# Fitting an antibody to a PTS EIIA type-4 domain

The surface covered by this antibody is built mostly from helices and their neighbouring loops. It is rich in glutamate and aspartate, with histidine, phenylalanine and arginine side chains among them. It belongs to a PTS EIIA type-4 domain-containing protein from Gemmatimonadota, and the sequence shown may be a single domain of that protein.

Target sequence: MTHLKGVVVAHAGLAAAMIAAAEQIAGSDSGLVAVSNVDCDRGTLEEKITVAVGDASAIVFIDMPSGSCLVAAMRRLGERQGVRVVTGVNLAMLVEFIFHRDGEPDEVAEHIAAVGARAVAAR

Starting antibody Fv, heavy and light variable domains: VH: QVQLVETGGGLVQPGGSLRLSCEASEIIISSYAMTWVRQAPGKGLEWVSLIWRRGKTQLSDSLKGRFTVSRDNSKNTMNLEMNSLRAGDTAVYYCARNAKISPYGMDVWGQGTTVTVSS VL: AIQLTQSPSSLSASVGDRVTITCQATHDVRNMLNWYQQKPGKAPKLLIYDSTILQTGVPSRFSGSGFGTTFTFTISSLQPEDIATYFCHQYIGSSRIFGPGTKVEIK

Nothing here comes from experiment: all structures and effects on binding are computed predictions. Residues are numbered sequentially along each chain, without an antibody numbering scheme. Each variant is built from and compared with the reference, meaning the best design so far.

## 1. Heavy-chain Pro103 to Gln

Problem: What happens when heavy-chain Pro103, in CDR-H3, becomes a flexible, polar Gln?

Solution: Predicted affinity falls sharply. The proline rests against target Glu107 and His111, whereas the glutamine variant cannot be placed on the target reliably. Proline restricts the backbone, so the replacement may cost the loop its shape as well as a compact contact surface.

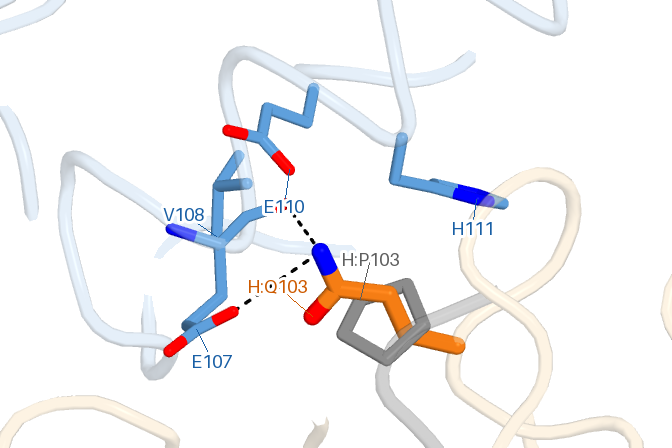
Heavy-chain Pro103 to Gln beside target Glu107, Val108, Glu110 and His111, with the old side chain gray, the new one orange and target residues blue, as in every close-up. Only one of the repeated predictions is pictured each time, with dashes for its possible hydrogen bonds; the description keeps to bonds found in a majority of the models.

## 2. Light-chain Gly93 to Gln

Problem: How does CDR-L3 respond to replacing light-chain Gly93 with Gln?

Solution: Predicted affinity holds about steady, and the starting design remains the reference. Both residues only graze target Phe99 and Asp102. There seems to be room for a side chain, but glutamine finds no useful partner.

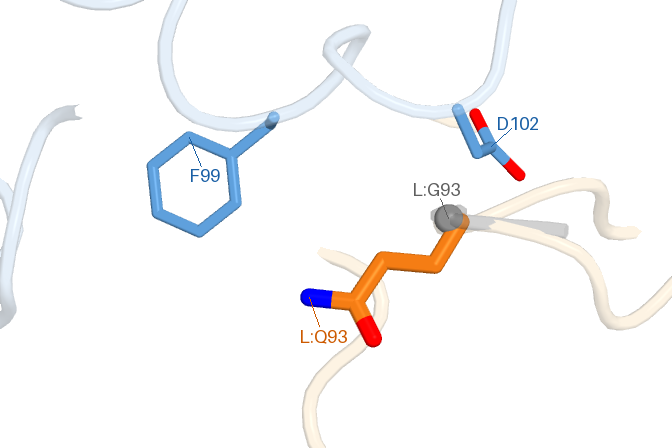
Light-chain Gly93 to Gln, with target Phe99 and Asp102.

## 3. Heavy-chain Ile101 to Pro and light-chain Ser94 to Arg

Problem: What follows from changing heavy-chain Ile101 to Pro in CDR-H3 together with light-chain Ser94 to Arg in CDR-L3?

Solution: Predicted affinity rises, and both replacements enter the reference. Ile101 touches target Ala114 and hydrogen-bonds through its backbone to target His111. Pro101 keeps the Ala114 contact, adds target Glu110 and forms a backbone-to-backbone hydrogen bond with His111. That histidine also loses contact with heavy-chain Pro103, but gains heavy-chain Tyr104 as a neighbour and a hydrogen bond from heavy-chain Ser102.

On the light chain, the backbone hydrogen bond between Ser94 and target Asp102 gives way to Arg94 lying against target Met1 and Asp102. Proline may settle CDR-H3 against the helix, but this variant alone cannot divide the credit.

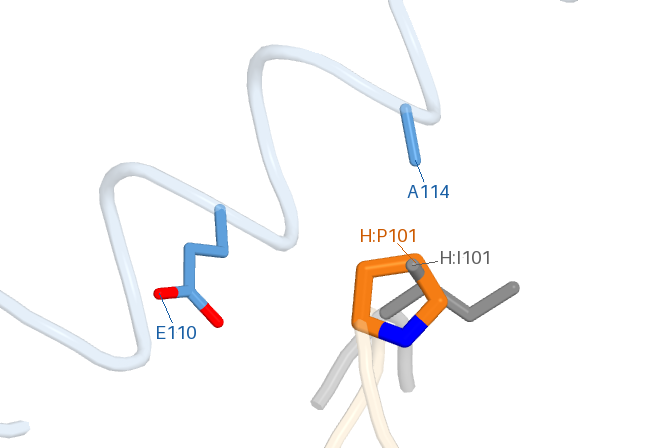
Heavy-chain Ile101 to Pro, with target Glu110 and Ala114.

## 4. Light-chain Tyr91 to Glu

Problem: What is the effect of exchanging light-chain Tyr91, in CDR-L3, for Glu?

Solution: The replacement brings a large fall in predicted affinity. Tyrosine only brushes target His100 and His111, yet with glutamate no dependable binding arrangement emerges. Such light contacts do not explain the loss. The ring may support the antibody's own loops, and a negative charge may suit this acidic surface poorly.

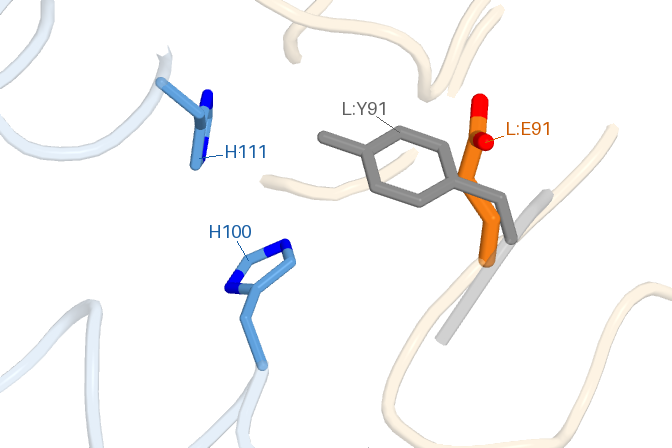
Light-chain Tyr91 to Glu, with target His100 and His111.

## 5. Light-chain Arg94 to His

Problem: Where does predicted affinity go when light-chain Arg94 becomes His?

Solution: It falls, so Arg94 stays. Arginine reaches target Met1 and Asp102, while histidine retains only Asp102. The stiffer ring may fit this spot less comfortably, though the contacts do not establish that losing Met1 is the cause.

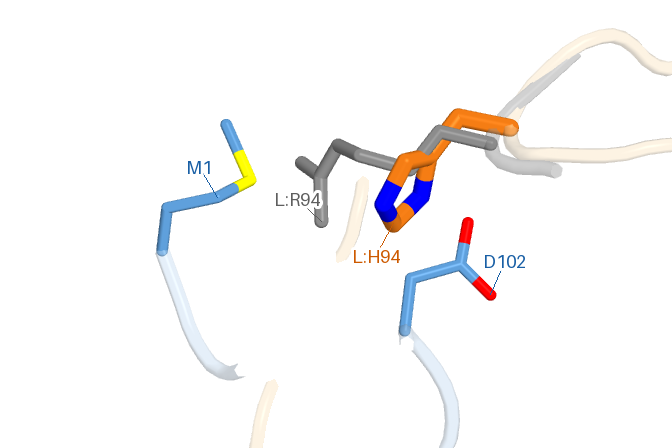
Light-chain Arg94 to His, with target Met1 and Asp102.

## 6. Heavy-chain Tyr104 to Leu

Problem: How does Leu compare with heavy-chain Tyr104 in CDR-H3?

Solution: Predicted affinity is little changed, and the reference keeps its tyrosine. The ring lies against target His100 and His111, whereas leucine makes no lasting contact.

Other heavy-chain residues shift. Ala33 meets target Glu107 and Trp52 meets target Gly103, while Arg53 loses its hydrogen bond to the backbone of target Asp106. Pro101 leaves target Glu110 and alters its hydrogen bonding to His111. These gains and losses may roughly cancel.

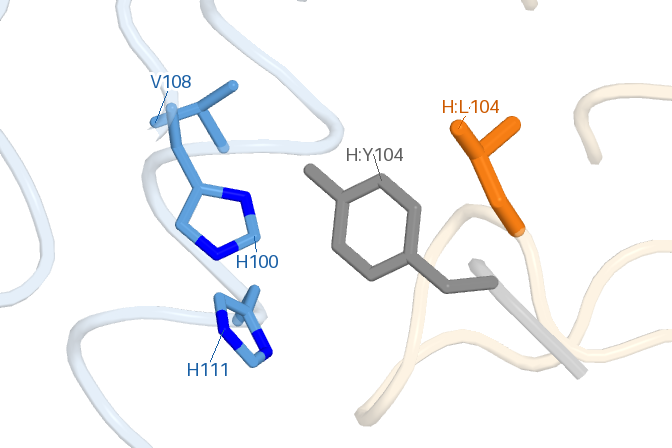
Heavy-chain Tyr104 to Leu, with target His100, Val108 and His111.

## 7. Light-chain Arg30 to Lys

Problem: What comes of replacing light-chain Arg30, in CDR-L1, with the similarly charged Lys?

Solution: Predicted affinity falls steeply. Arginine lies against target Phe99, and the lysine variant has no trustworthy placement. Since the charge is preserved, shape probably matters: arginine's broad, flat guanidinium group can lie against an aromatic ring in a way that lysine's small tip cannot.

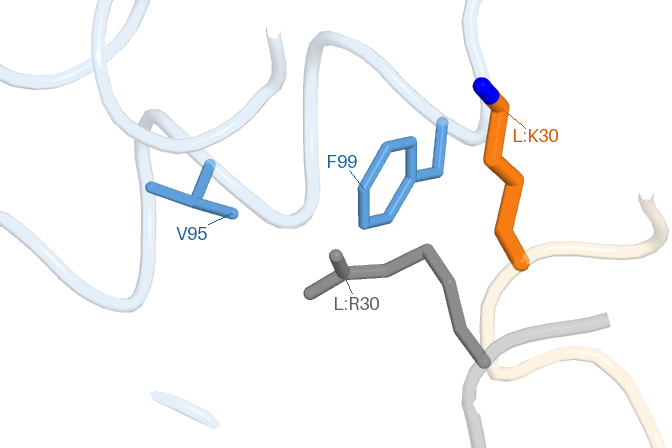
Light-chain Arg30 to Lys, with target Val95 and Phe99.

## 8. Light-chain Arg94 to Ser

Problem: What happens if light-chain Arg94 returns to Ser while heavy-chain Pro101 remains?

Solution: Predicted affinity stays about level, and the reference retains Arg94. Serine loses target Met1 and only skims target Asp102, so arginine's contacts appear to contribute little. This points to heavy-chain Pro101 as the main source of the gain in variant 3. It also suggests that histidine's penalty reflects an awkward fit, since serine gives up Met1 without that cost.

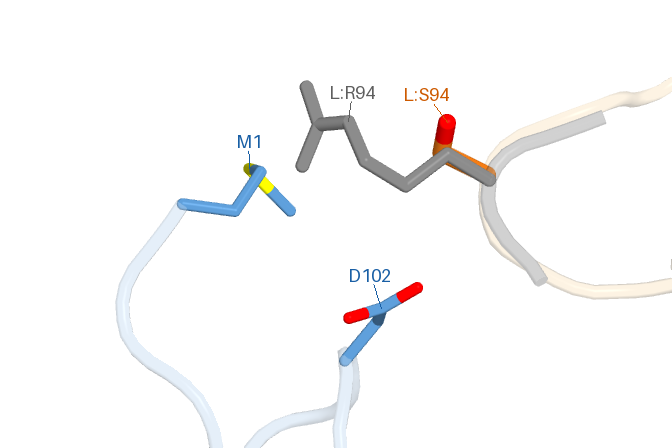
Light-chain Arg94 to Ser, with target Met1 and Asp102.

## 9. Heavy-chain Trp52 to Tyr

Problem: How does the design fare with heavy-chain Trp52, in CDR-H2, replaced by Tyr?

Solution: A rise in predicted affinity makes this variant the reference. Both rings sit against target Glu104 and Glu107, so the contacts offer no clear explanation. A smaller ring bearing a hydroxyl may simply be better suited to these charged neighbours.

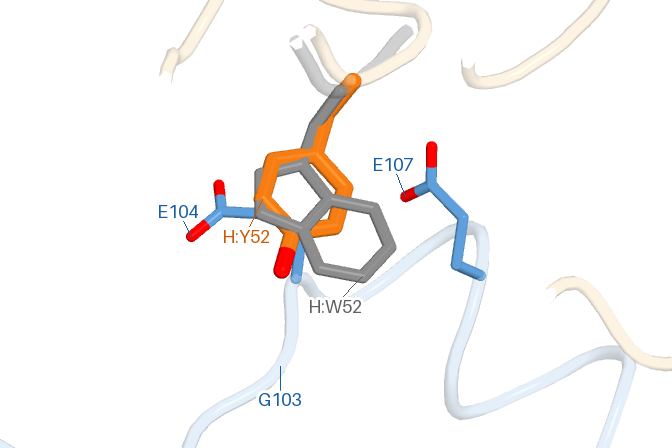
Heavy-chain Trp52 to Tyr, with target Gly103, Glu104 and Glu107.

## 10. Light-chain Met32 to Tyr

Problem: What does Tyr do in place of light-chain Met32 in CDR-L1?

Solution: Predicted affinity rises, and Tyr32 is carried forward. Methionine touches target Phe99 and His100. Tyrosine keeps both and also reaches target Glu96, to which it hydrogen-bonds. Salt bridges appear nearby, joining light-chain Arg30 to Glu96 and light-chain Asp50 to target Arg118. The ring probably suits the aromatic patch while its hydroxyl helps position the light chain for these charge pairs.

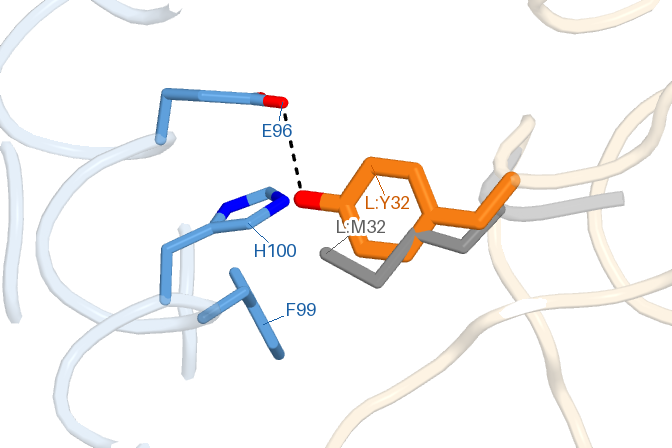
Light-chain Met32 to Tyr, with target Glu96, Phe99 and His100.

## 11. Light-chain Tyr32 to Gln

Problem: What results when light-chain Tyr32 becomes Gln, another hydrogen-bonding residue?

Solution: The fall in predicted affinity is large, and Tyr32 stays. Glutamine loses target Glu96 and scarcely reaches target Phe99 and His100. The salt bridges of light-chain Arg30 and Asp50 disappear too. Taken with methionine, this suggests that the position needs bulk against the target's rings, with a hydrogen bond helping when it can reach Glu96.

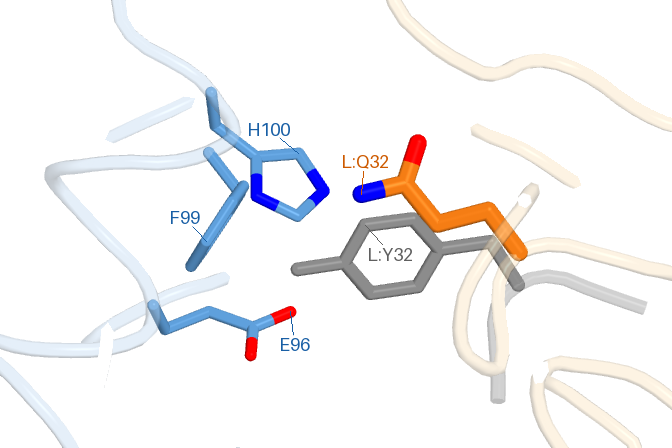
Light-chain Tyr32 to Gln, with target Glu96, Phe99 and His100.

## 12. Heavy-chain Ala33 to Ser and Gln58 to Asn

Problem: What is the joint effect of heavy-chain Ala33 to Ser in CDR-H1 and heavy-chain Gln58 to Asn in CDR-H2?

Solution: Predicted affinity falls, and neither replacement is kept. Serine hydrogen-bonds to target Glu107, which alanine only grazes, while position 58 has no persistent target contact with either side chain. Heavy-chain Arg53 is no longer close to the like-charged target Arg84, but light-chain Arg30 loses its salt bridge to target Glu96. That loss may outweigh the apparent benefits, although neither replacement can be blamed individually.

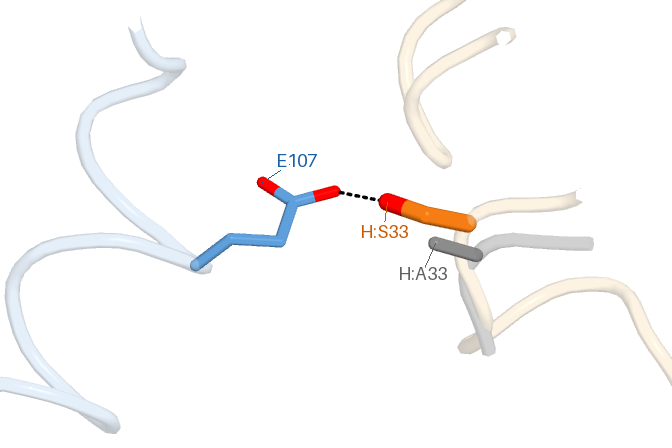
Heavy-chain Ala33 to Ser, with target Glu107.

## 13. Light-chain Arg30 to Lys

Problem: How does light-chain Arg30 to Lys behave now that heavy-chain Tyr52 and light-chain Tyr32 are present?

Solution: Predicted affinity again falls a long way. Lysine touches target Phe99 but lacks arginine's salt bridge to target Glu96. Across the interface, target His111 loses its contact and hydrogen bond with heavy-chain Ser102 and meets heavy-chain Pro103 instead. The salt bridge is unlikely to be the whole explanation, because lysine is also costly in variant 7, where the reference has no such bridge.

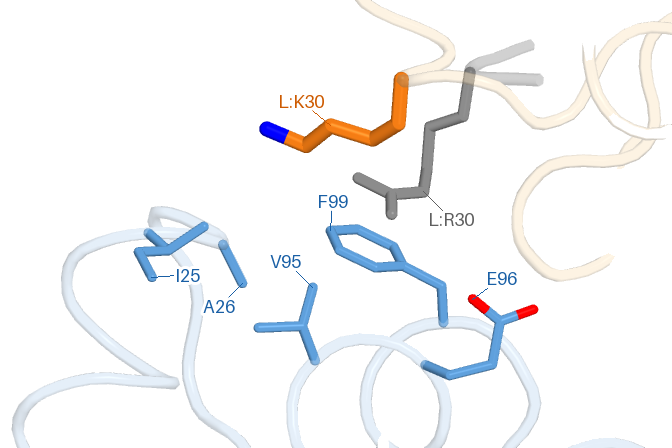
Light-chain Arg30 to Lys, with target Ile25, Ala26, Val95, Glu96 and Phe99.

## 14. Light-chain Arg30 to Lys and Ile53 to Lys

Problem: What happens when light-chain Arg30 to Lys is paired with light-chain Ile53 to Lys in CDR-L2?

Solution: Predicted affinity falls heavily, leaving the reference unchanged. Arg30 engages target Glu96 and Phe99, and Ile53 rests against target Arg118, but the double variant has no credible placement. Lys53 might repel Arg118. However, Lys30 alone already causes a large loss, so the second replacement's effect is unknown.

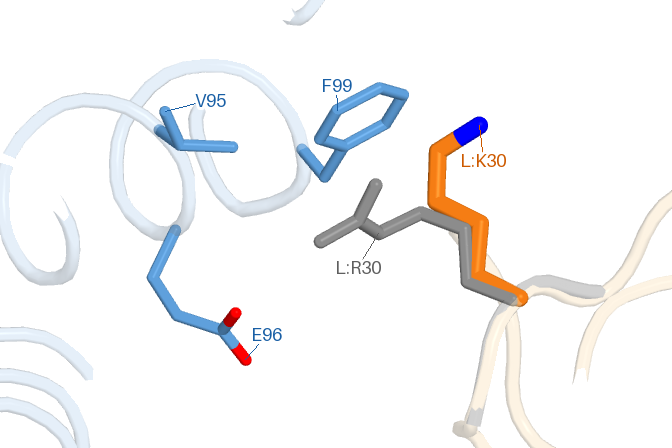
Light-chain Arg30 to Lys, with the variant laid onto the reference's pose beside target Val95, Glu96 and Phe99.

## The resulting design

The best design overall is variant 10, which carries heavy-chain Trp52 to Tyr and Ile101 to Pro, and light-chain Met32 to Tyr and Ser94 to Arg. Its predicted affinity is far above that of the start, and its interface is modelled with confidence.

Final sequences: VH: QVQLVETGGGLVQPGGSLRLSCEASEIIISSYAMTWVRQAPGKGLEWVSLIYRRGKTQLSDSLKGRFTVSRDNSKNTMNLEMNSLRAGDTAVYYCARNAKPSPYGMDVWGQGTTVTVSS VL: AIQLTQSPSSLSASVGDRVTITCQATHDVRNYLNWYQQKPGKAPKLLIYDSTILQTGVPSRFSGSGFGTTFTFTISSLQPEDIATYFCHQYIGRSRIFGPGTKVEIK

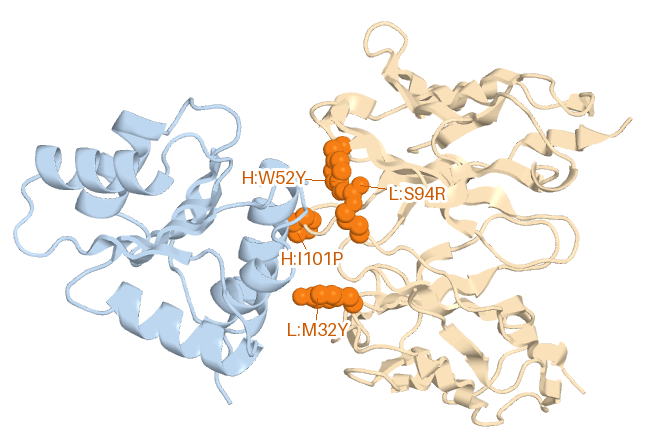
The whole final complex, with the target pale blue, the antibody pale orange and side chains that differ from the start shown as orange spheres.

## What this target wants from a binder

At target Glu96, Phe99 and His100, the predictions favor light-chain Tyr32 and Arg30, which combine flat surfaces with polar ends that reach the glutamate. Along the helix bearing target Glu107, Glu110, His111 and Ala114, they favor prolines at heavy-chain 101 and 103, flanking a Ser102 that hydrogen-bonds to His111.

Beside target Glu104 and Glu107, tyrosine is preferred to tryptophan at heavy-chain 52. Heavy-chain Arg53, Arg54 and Lys56 form modelled salt bridges with the acidic stretch from target Glu104 to Glu110, and light-chain Asp50 pairs with target Arg118, though none of these is tested by replacement.

Light-chain 93 and heavy-chain 104 tolerate the replacements tried, and light-chain 94 accepts Arg or Ser. The predictions argue against Lys at light-chain 30, Gln at light-chain 32 or heavy-chain 103, Glu at light-chain 91 and His at light-chain 94. They favor side chains matched in shape as well as charge, since preserving a charge or adding a hydrogen bond does not by itself secure predicted affinity.